# A nanobody against a DUF424 family protein

The surface this nanobody covers is made mostly of β-strands, with a little helix and a few loop residues, including the end of the chain. It belongs to a DUF424 family protein from Candidatus Thermoplasmatota. Every structure and binding outcome here comes from prediction, and none from measurement.

Target: MNQEGGDTVSQAKKICIKMYVVGNEIMVAACDAELVGKTLKDGDINFKVSKDFYYDIQGDMKMLEEHLQKATIANLVGERCVKCGVEMGLIMEENILIIDGVPHAQFALMI

Starting binder: DVQLQASGGGSVQAGGSLRLSCVASQNIFFFNLMGWYRQVPGSQRERVALIGVGITGIAGSVEGRFTISRDNAKNSIYLQMNNLKPEDSAVYYCRALVGRYYWGQGTQVTVSS

Numbering runs sequentially along each chain, not by an antibody scheme. Each step is compared with the parent sequence, the best design so far. Swaps come in pairs, so an outcome belongs to both.

## CDR2 and CDR3

At the start, binder G54 and T56 in CDR2 pair backbone to backbone with target K48 and N46, while I58 and A59 make backbone hydrogen bonds to target D44. In CDR3, G99 makes one to target N95.

Step 1. What would you expect from G54R/I58V?

Prediction: Much weaker binding. Binder R54 keeps the bond to target K48 and adds packing on target F47 and F53. But the pose shifts, and binder positions 58 and 59 lose their bonds to target D44. The added bulk may disturb the loop's alignment.

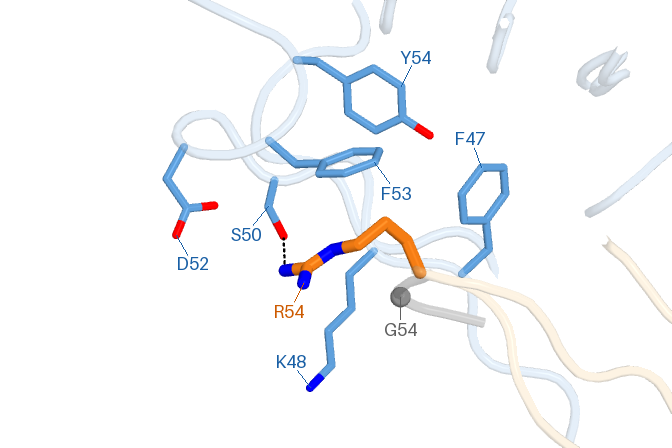
G54R near target F47, K48 and F53, with the old side chain gray, the new one orange and target residues blue. Here and below, any dashes link polar atoms that lie close in one sampled model; some don't hold up in repeat predictions, and the text doesn't count them.

Step 2. True or false: L50F/G99R strengthens binding.

Prediction: False; binding gets far weaker, and no reliable pose emerges. In the parent, binder L50 rests on target I45 and G99 bonds to target N95. Either larger replacement could crowd its site.

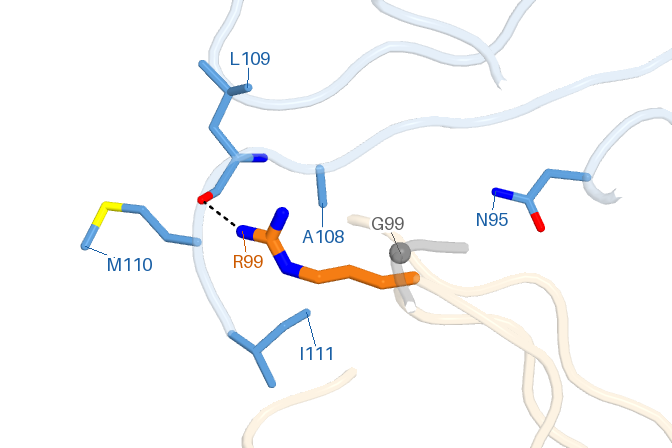
G99R near target N95, A108 and M110.

Step 3. Is I58P/G99N a stronger binder than the parent sequence, or a weaker one?

Prediction: A weaker one. The pose shifts. Binder P58 lies against target D44 and pairs with the backbone of target I45, while N99 touches target M110 instead of N95. Binder R47 gains a salt bridge to target D42, but A59 loses its bond to target D44.

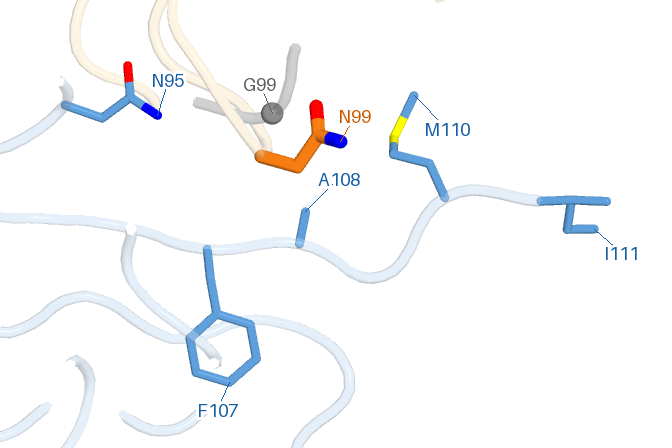
G99N near target N95, F107 and M110.

Step 4. How does G54P/G99L change binding?

Prediction: It erodes binding severely, leaving the placement uncertain. Both binder glycines made backbone bonds, to target K48 and N95 respectively. Proline has no amide hydrogen to donate, and both replacements restrict the backbone, which may prevent those bonds.

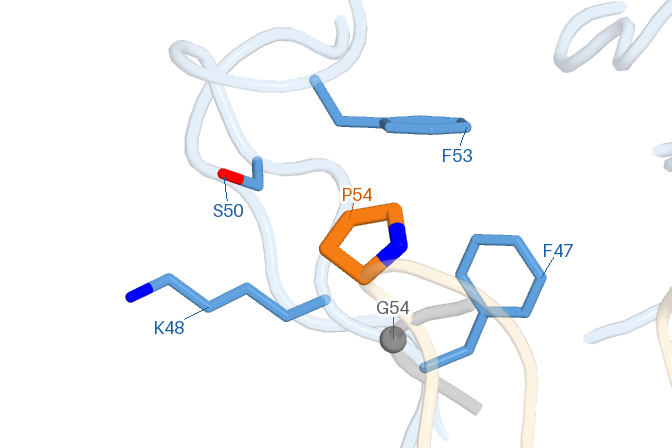
G54P near target F47, K48 and F53.

Step 5. How would you describe the impact of I55P/I58W?

Prediction: Strongly negative, most likely, with no dependable model of the complex. Binder I55 lay against hydrophobic target residues I45, F47 and I99. Proline probably suits this extended stretch poorly, and tryptophan adds bulk where I58 bonded to target D44.

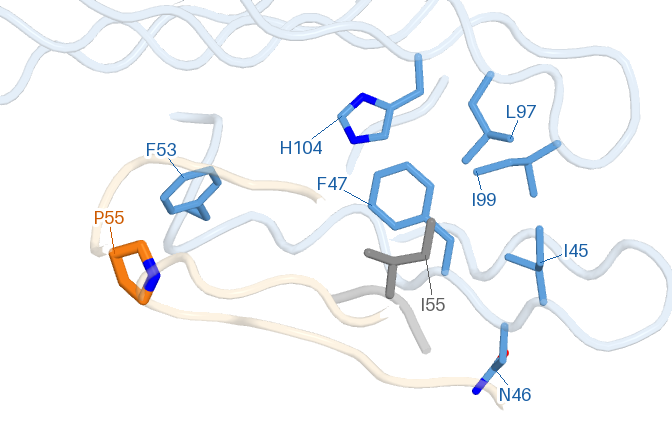
I55P near target I45, F47 and I99, with the variant laid onto the earlier pose.

## CDR1 and the far end of CDR2

Step 6. Is complex formation favored or disfavored by I28M/L33I?

Prediction: Favored. Binder I28 had no steady contact, whereas the longer, flexible methionine reaches target E25, M27 and I73. Binder I33 preserves leucine's packing on target H104 and backbone bond to Q106. Elsewhere, binder R47 gains a salt bridge with target D44 and G99 a backbone bond with target Q106, though I55 and V98 give up some packing. Methionine's reach is a plausible contributor. This becomes the parent sequence.

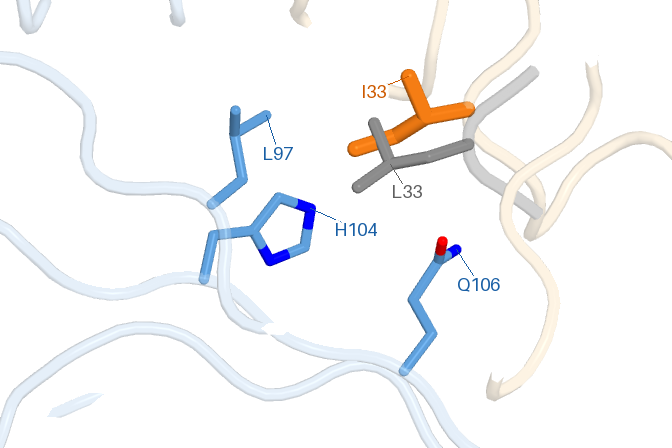
L33I near target L97, H104 and Q106.

Step 7. What would you expect from G57D/A59V?

Prediction: Expect far weaker binding; the binder cannot be placed with confidence. Binder G57 only grazed target D44 and I45, so an aspartate there may be repelled by D44. Branched valine could also disturb the bond binder A59 made to that residue.

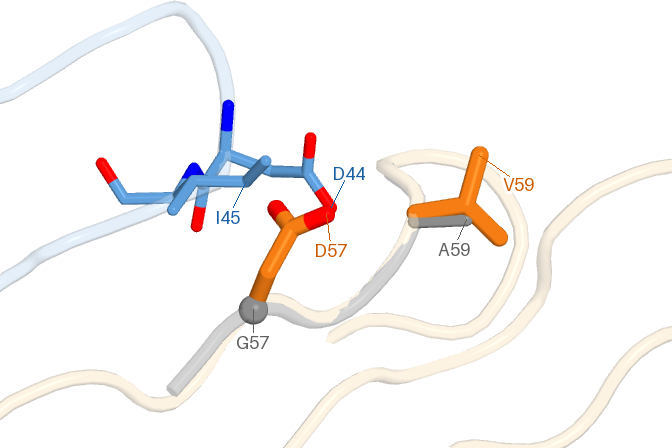
G57D/A59V near target D44 and I45, with the variant laid onto the earlier pose.

Step 8. True or false: F31I/G57Y strengthens binding.

Prediction: False; binding drops sharply. Binder F31 nestled among target M27, F53, I73, A74 and N75, with backbone bonds to N75 and Q106. Isoleucine holds no steady contact there. Binder Y57 packs against target D44 and I45, but binder R47 loses its salt bridge and L50 its contact with target I45, suggesting that tyrosine displaces useful neighbors.

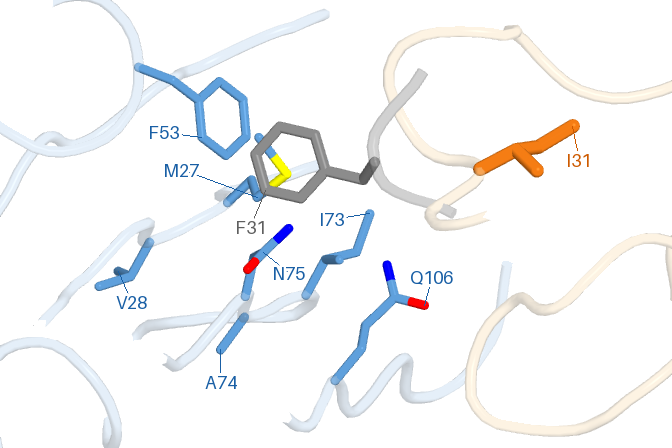
F31I near target M27, F53, I73 and N75.

Step 9. Which better describes F31M/A59P: stronger than the parent sequence, or weaker?

Prediction: Stronger. Of phenylalanine's contacts, binder M31 retains only packing on target I73 and the backbone bond to Q106. Binder P59 gives up alanine's bond to target D44, and binder I33 and G99 lose theirs to target Q106. The contacts do not explain the gain, though proline might steady the loop. This is the new parent sequence.

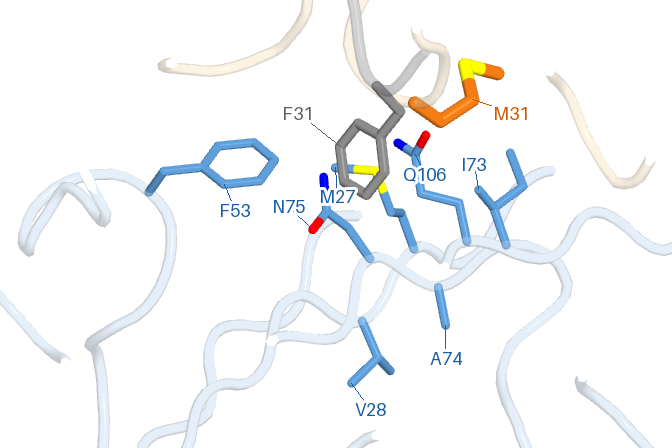
F31M near target M27, I73 and Q106.

Step 10. Briefly, how does G57K/P59G change binding?

Prediction: It erodes binding badly. The binder adopts a different pose: both positions leave the vicinity of target D44, with K57 settling on target M110 and G59 just brushing it. Aspartate, tyrosine and lysine at 57 have each accompanied large losses, hinting that the position needs glycine's small size or flexibility.

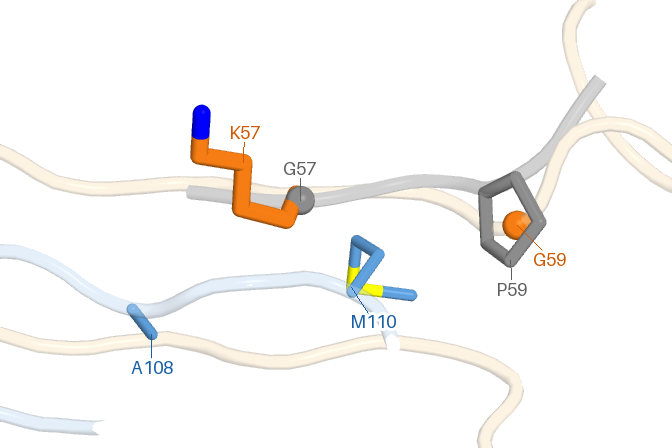
G57K/P59G near target A108 and M110, with the old binder laid onto the new pose.

Step 11. How would you describe the impact of F29L/N32Y?

Prediction: Negligible, most likely. Binder L29 loses phenylalanine's contact with target V22, while binder M28 picks up target I73. Binder Y32, like the asparagine before it, scarcely meets target Q106. Both positions seem peripheral, and the parent sequence stays.

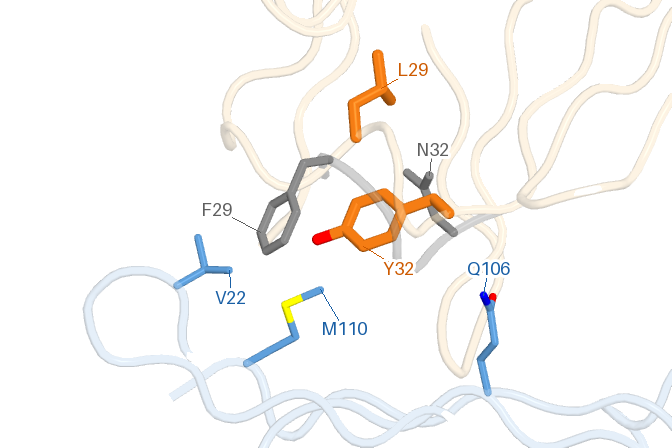
F29L/N32Y near target V22, Q106 and M110.

## The three loops and the target's C-terminus

In the parent sequence, binder V98 and Y102 both lie against I111, the target's last residue.

Step 12. Is complex formation favored or disfavored by F30H/R100E?

Prediction: Heavily disfavored. The more polar histidine loses binder F30's contact with target M27. Binder R100 hardly touched target N95; E100 reaches target M92 but sits near target E94, where like charges probably repel. Binder V98 and Y102 both leave target I111.

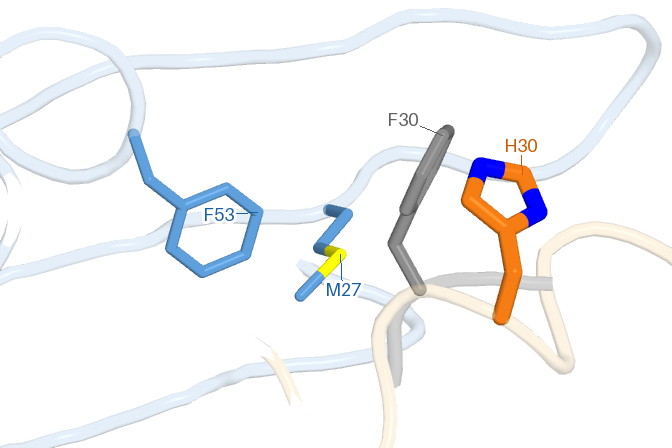
F30H near target M27 and F53.

Step 13. What would you expect from M31S/G54L?

Prediction: Much weaker binding, probably. Small, polar S31 loses the binder's contact with target I73 and its bond to Q106. Binder L54 keeps the bond to target K48 and packs on target F47, F53 and Y54, but both contacts with target I111 disappear. As in step 1, extra packing at 54 comes without an overall gain.

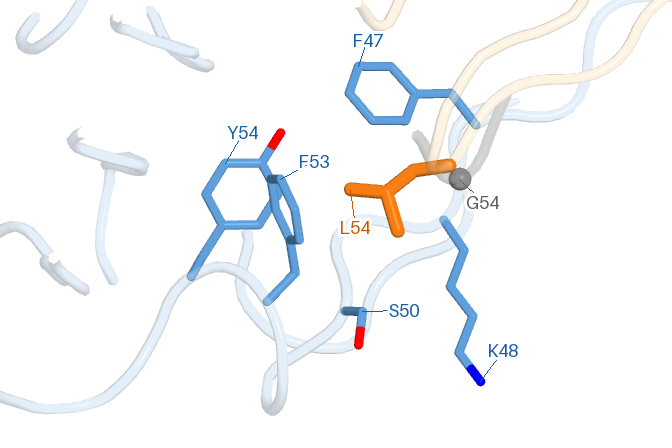
G54L near target F47, K48, F53 and Y54.

Step 14. True or false: I55L/P59A strengthens binding.

Prediction: False; binding gets weaker. Binder L55 adds target I45 to isoleucine's contact with F47, and A59 restores the backbone bond to target D44. These local gains do not explain the result, but the binder again loses both contacts with target I111.

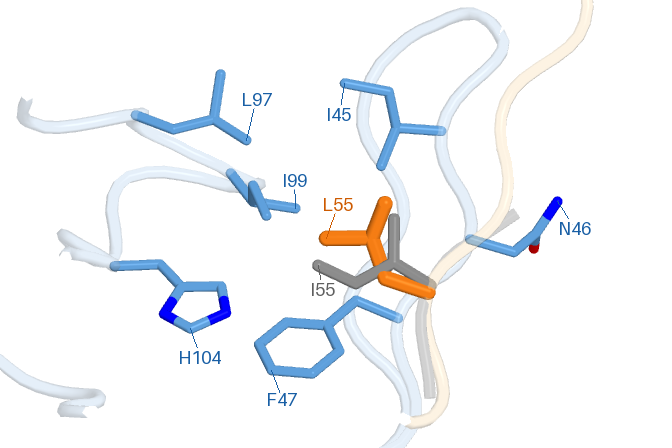
I55L near target I45, F47 and I99.

Step 15. Is F29W/P59K a stronger binder than the parent sequence, or a weaker one?

Prediction: A weaker one. The larger ring of binder W29 extends from target V22 to E25 and I73. Binder K59 bonds to target D44 through the backbone, but neighboring I58 loses its own bond. Binder V98 and Y102 also release target I111, which may outweigh the wider packing.

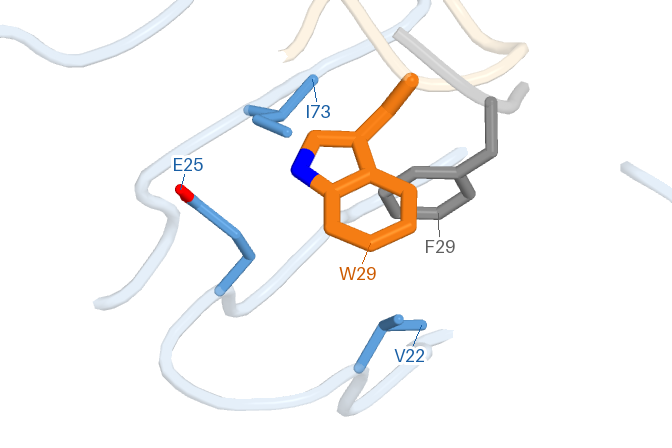
F29W near target V22, E25 and I73.

Step 16. How does P59R/Y101M change binding?

Prediction: It weakens binding greatly. Binder R59 gains a backbone bond to target D44, but no salt bridge despite its positive charge. Binder M101 loses tyrosine's faint contact with target N95 and L97. The pose shifts and binder V98 leaves target I111, so the cost may lie in the overall fit.

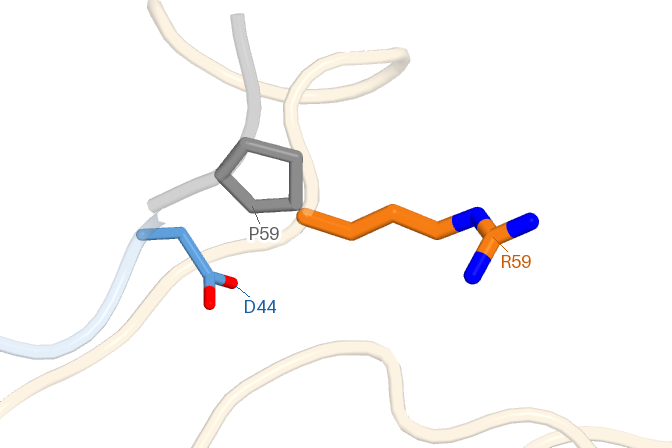
P59R near target D44.

Step 17. How would you describe the impact of F30Y/V53F?

Prediction: Very negative, most likely. Tyrosine at binder position 30 loses target M27, as histidine did, suggesting that polar rings suit this spot poorly. The binder's new phenylalanine at 53 meets target F53, which valine already reached. Both contacts with target I111 are lost.

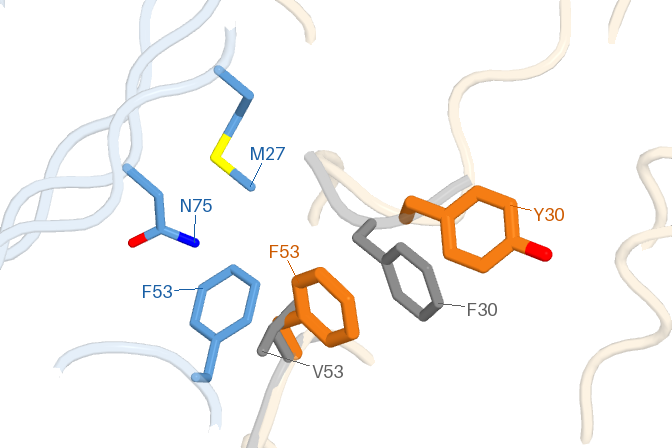
F30Y/V53F near target M27, F53 and N75.

Step 18. Is complex formation favored or disfavored by G54L/I58E?

Prediction: Strongly disfavored, with no trustworthy pose. Leucine again replaces the binder glycine that pairs with target K48. Glutamate introduces a negative charge where binder I58 bonded to target D44, so repulsion may add to the crowding.

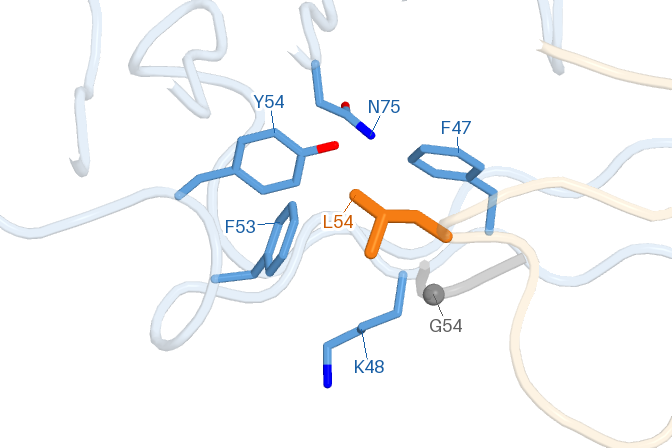
G54L near target F47, K48 and F53.

Step 19. What would you expect from I33N/I55F?

Prediction: Expect weaker binding. Binder N33 packs on target L97, which isoleucine only skimmed, and F55 spreads from target F47 to I45 and I99. However, binder L50 loses target I45, and V98 and Y102 lose target I111, with V98 moving to target F107 and A108. The larger ring may unsettle the fit.

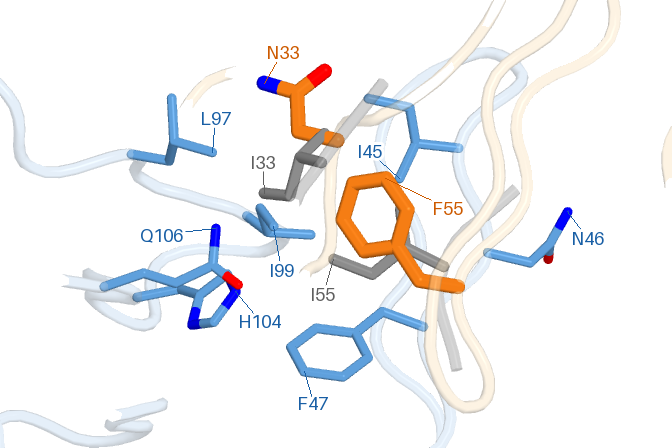
I33N/I55F near target I45, F47, L97 and I99.

## The whole interface

The best design comes from step 9 and carries I28M/F31M/L33I/A59P. It is predicted to bind far better than the start, with a confidently modelled interface.

Final binder: DVQLQASGGGSVQAGGSLRLSCVASQNMFFMNIMGWYRQVPGSQRERVALIGVGITGIPGSVEGRFTISRDNAKNSIYLQMNNLKPEDSAVYYCRALVGRYYWGQGTQVTVSS

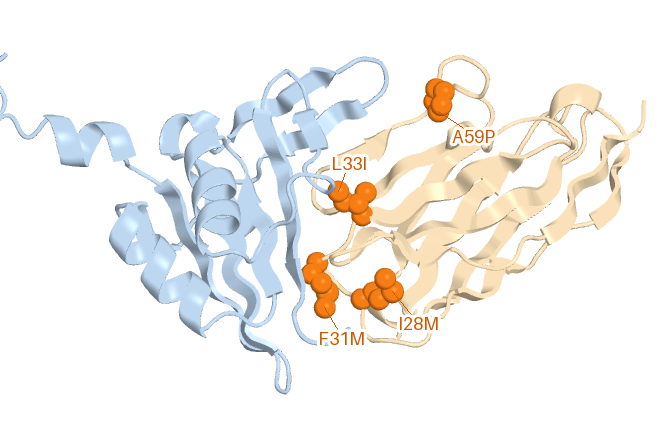
The final complex, with the target pale blue, the binder pale orange and side chains that differ from the start as orange spheres.

The predictions favor a CDR2 that runs along the target's strand, with binder G54, T56 and I58 making backbone bonds to target K48, N46 and D44. Glycine is favored at binder positions 54 and 57, and proline is accepted at 59. Aliphatic binder residues L50, V53 and I55 cover target I45, F53 and F47, while framework R47 supplies a positive partner for target D44.

In CDR1, they favor phenylalanine at 30 against target M27 and methionine at 31 against target I73, alongside M28 and I33. Binder positions 29 and 32 appear more tolerant. In CDR3, they favor G99 bonding to target N95, with hydrophobic V98 and Y102 joining binder V2 on target I111.

Because the swaps were paired, the cautions are inferences. The predictions argue against replacing binder glycines 54, 57 and 99, against polar side chains at 30 and 31, and against acidic ones near target D44 or E94. They also argue against extra local packing that comes at the expense of the D44 hydrogen bond from binder I58 or the hold on target I111.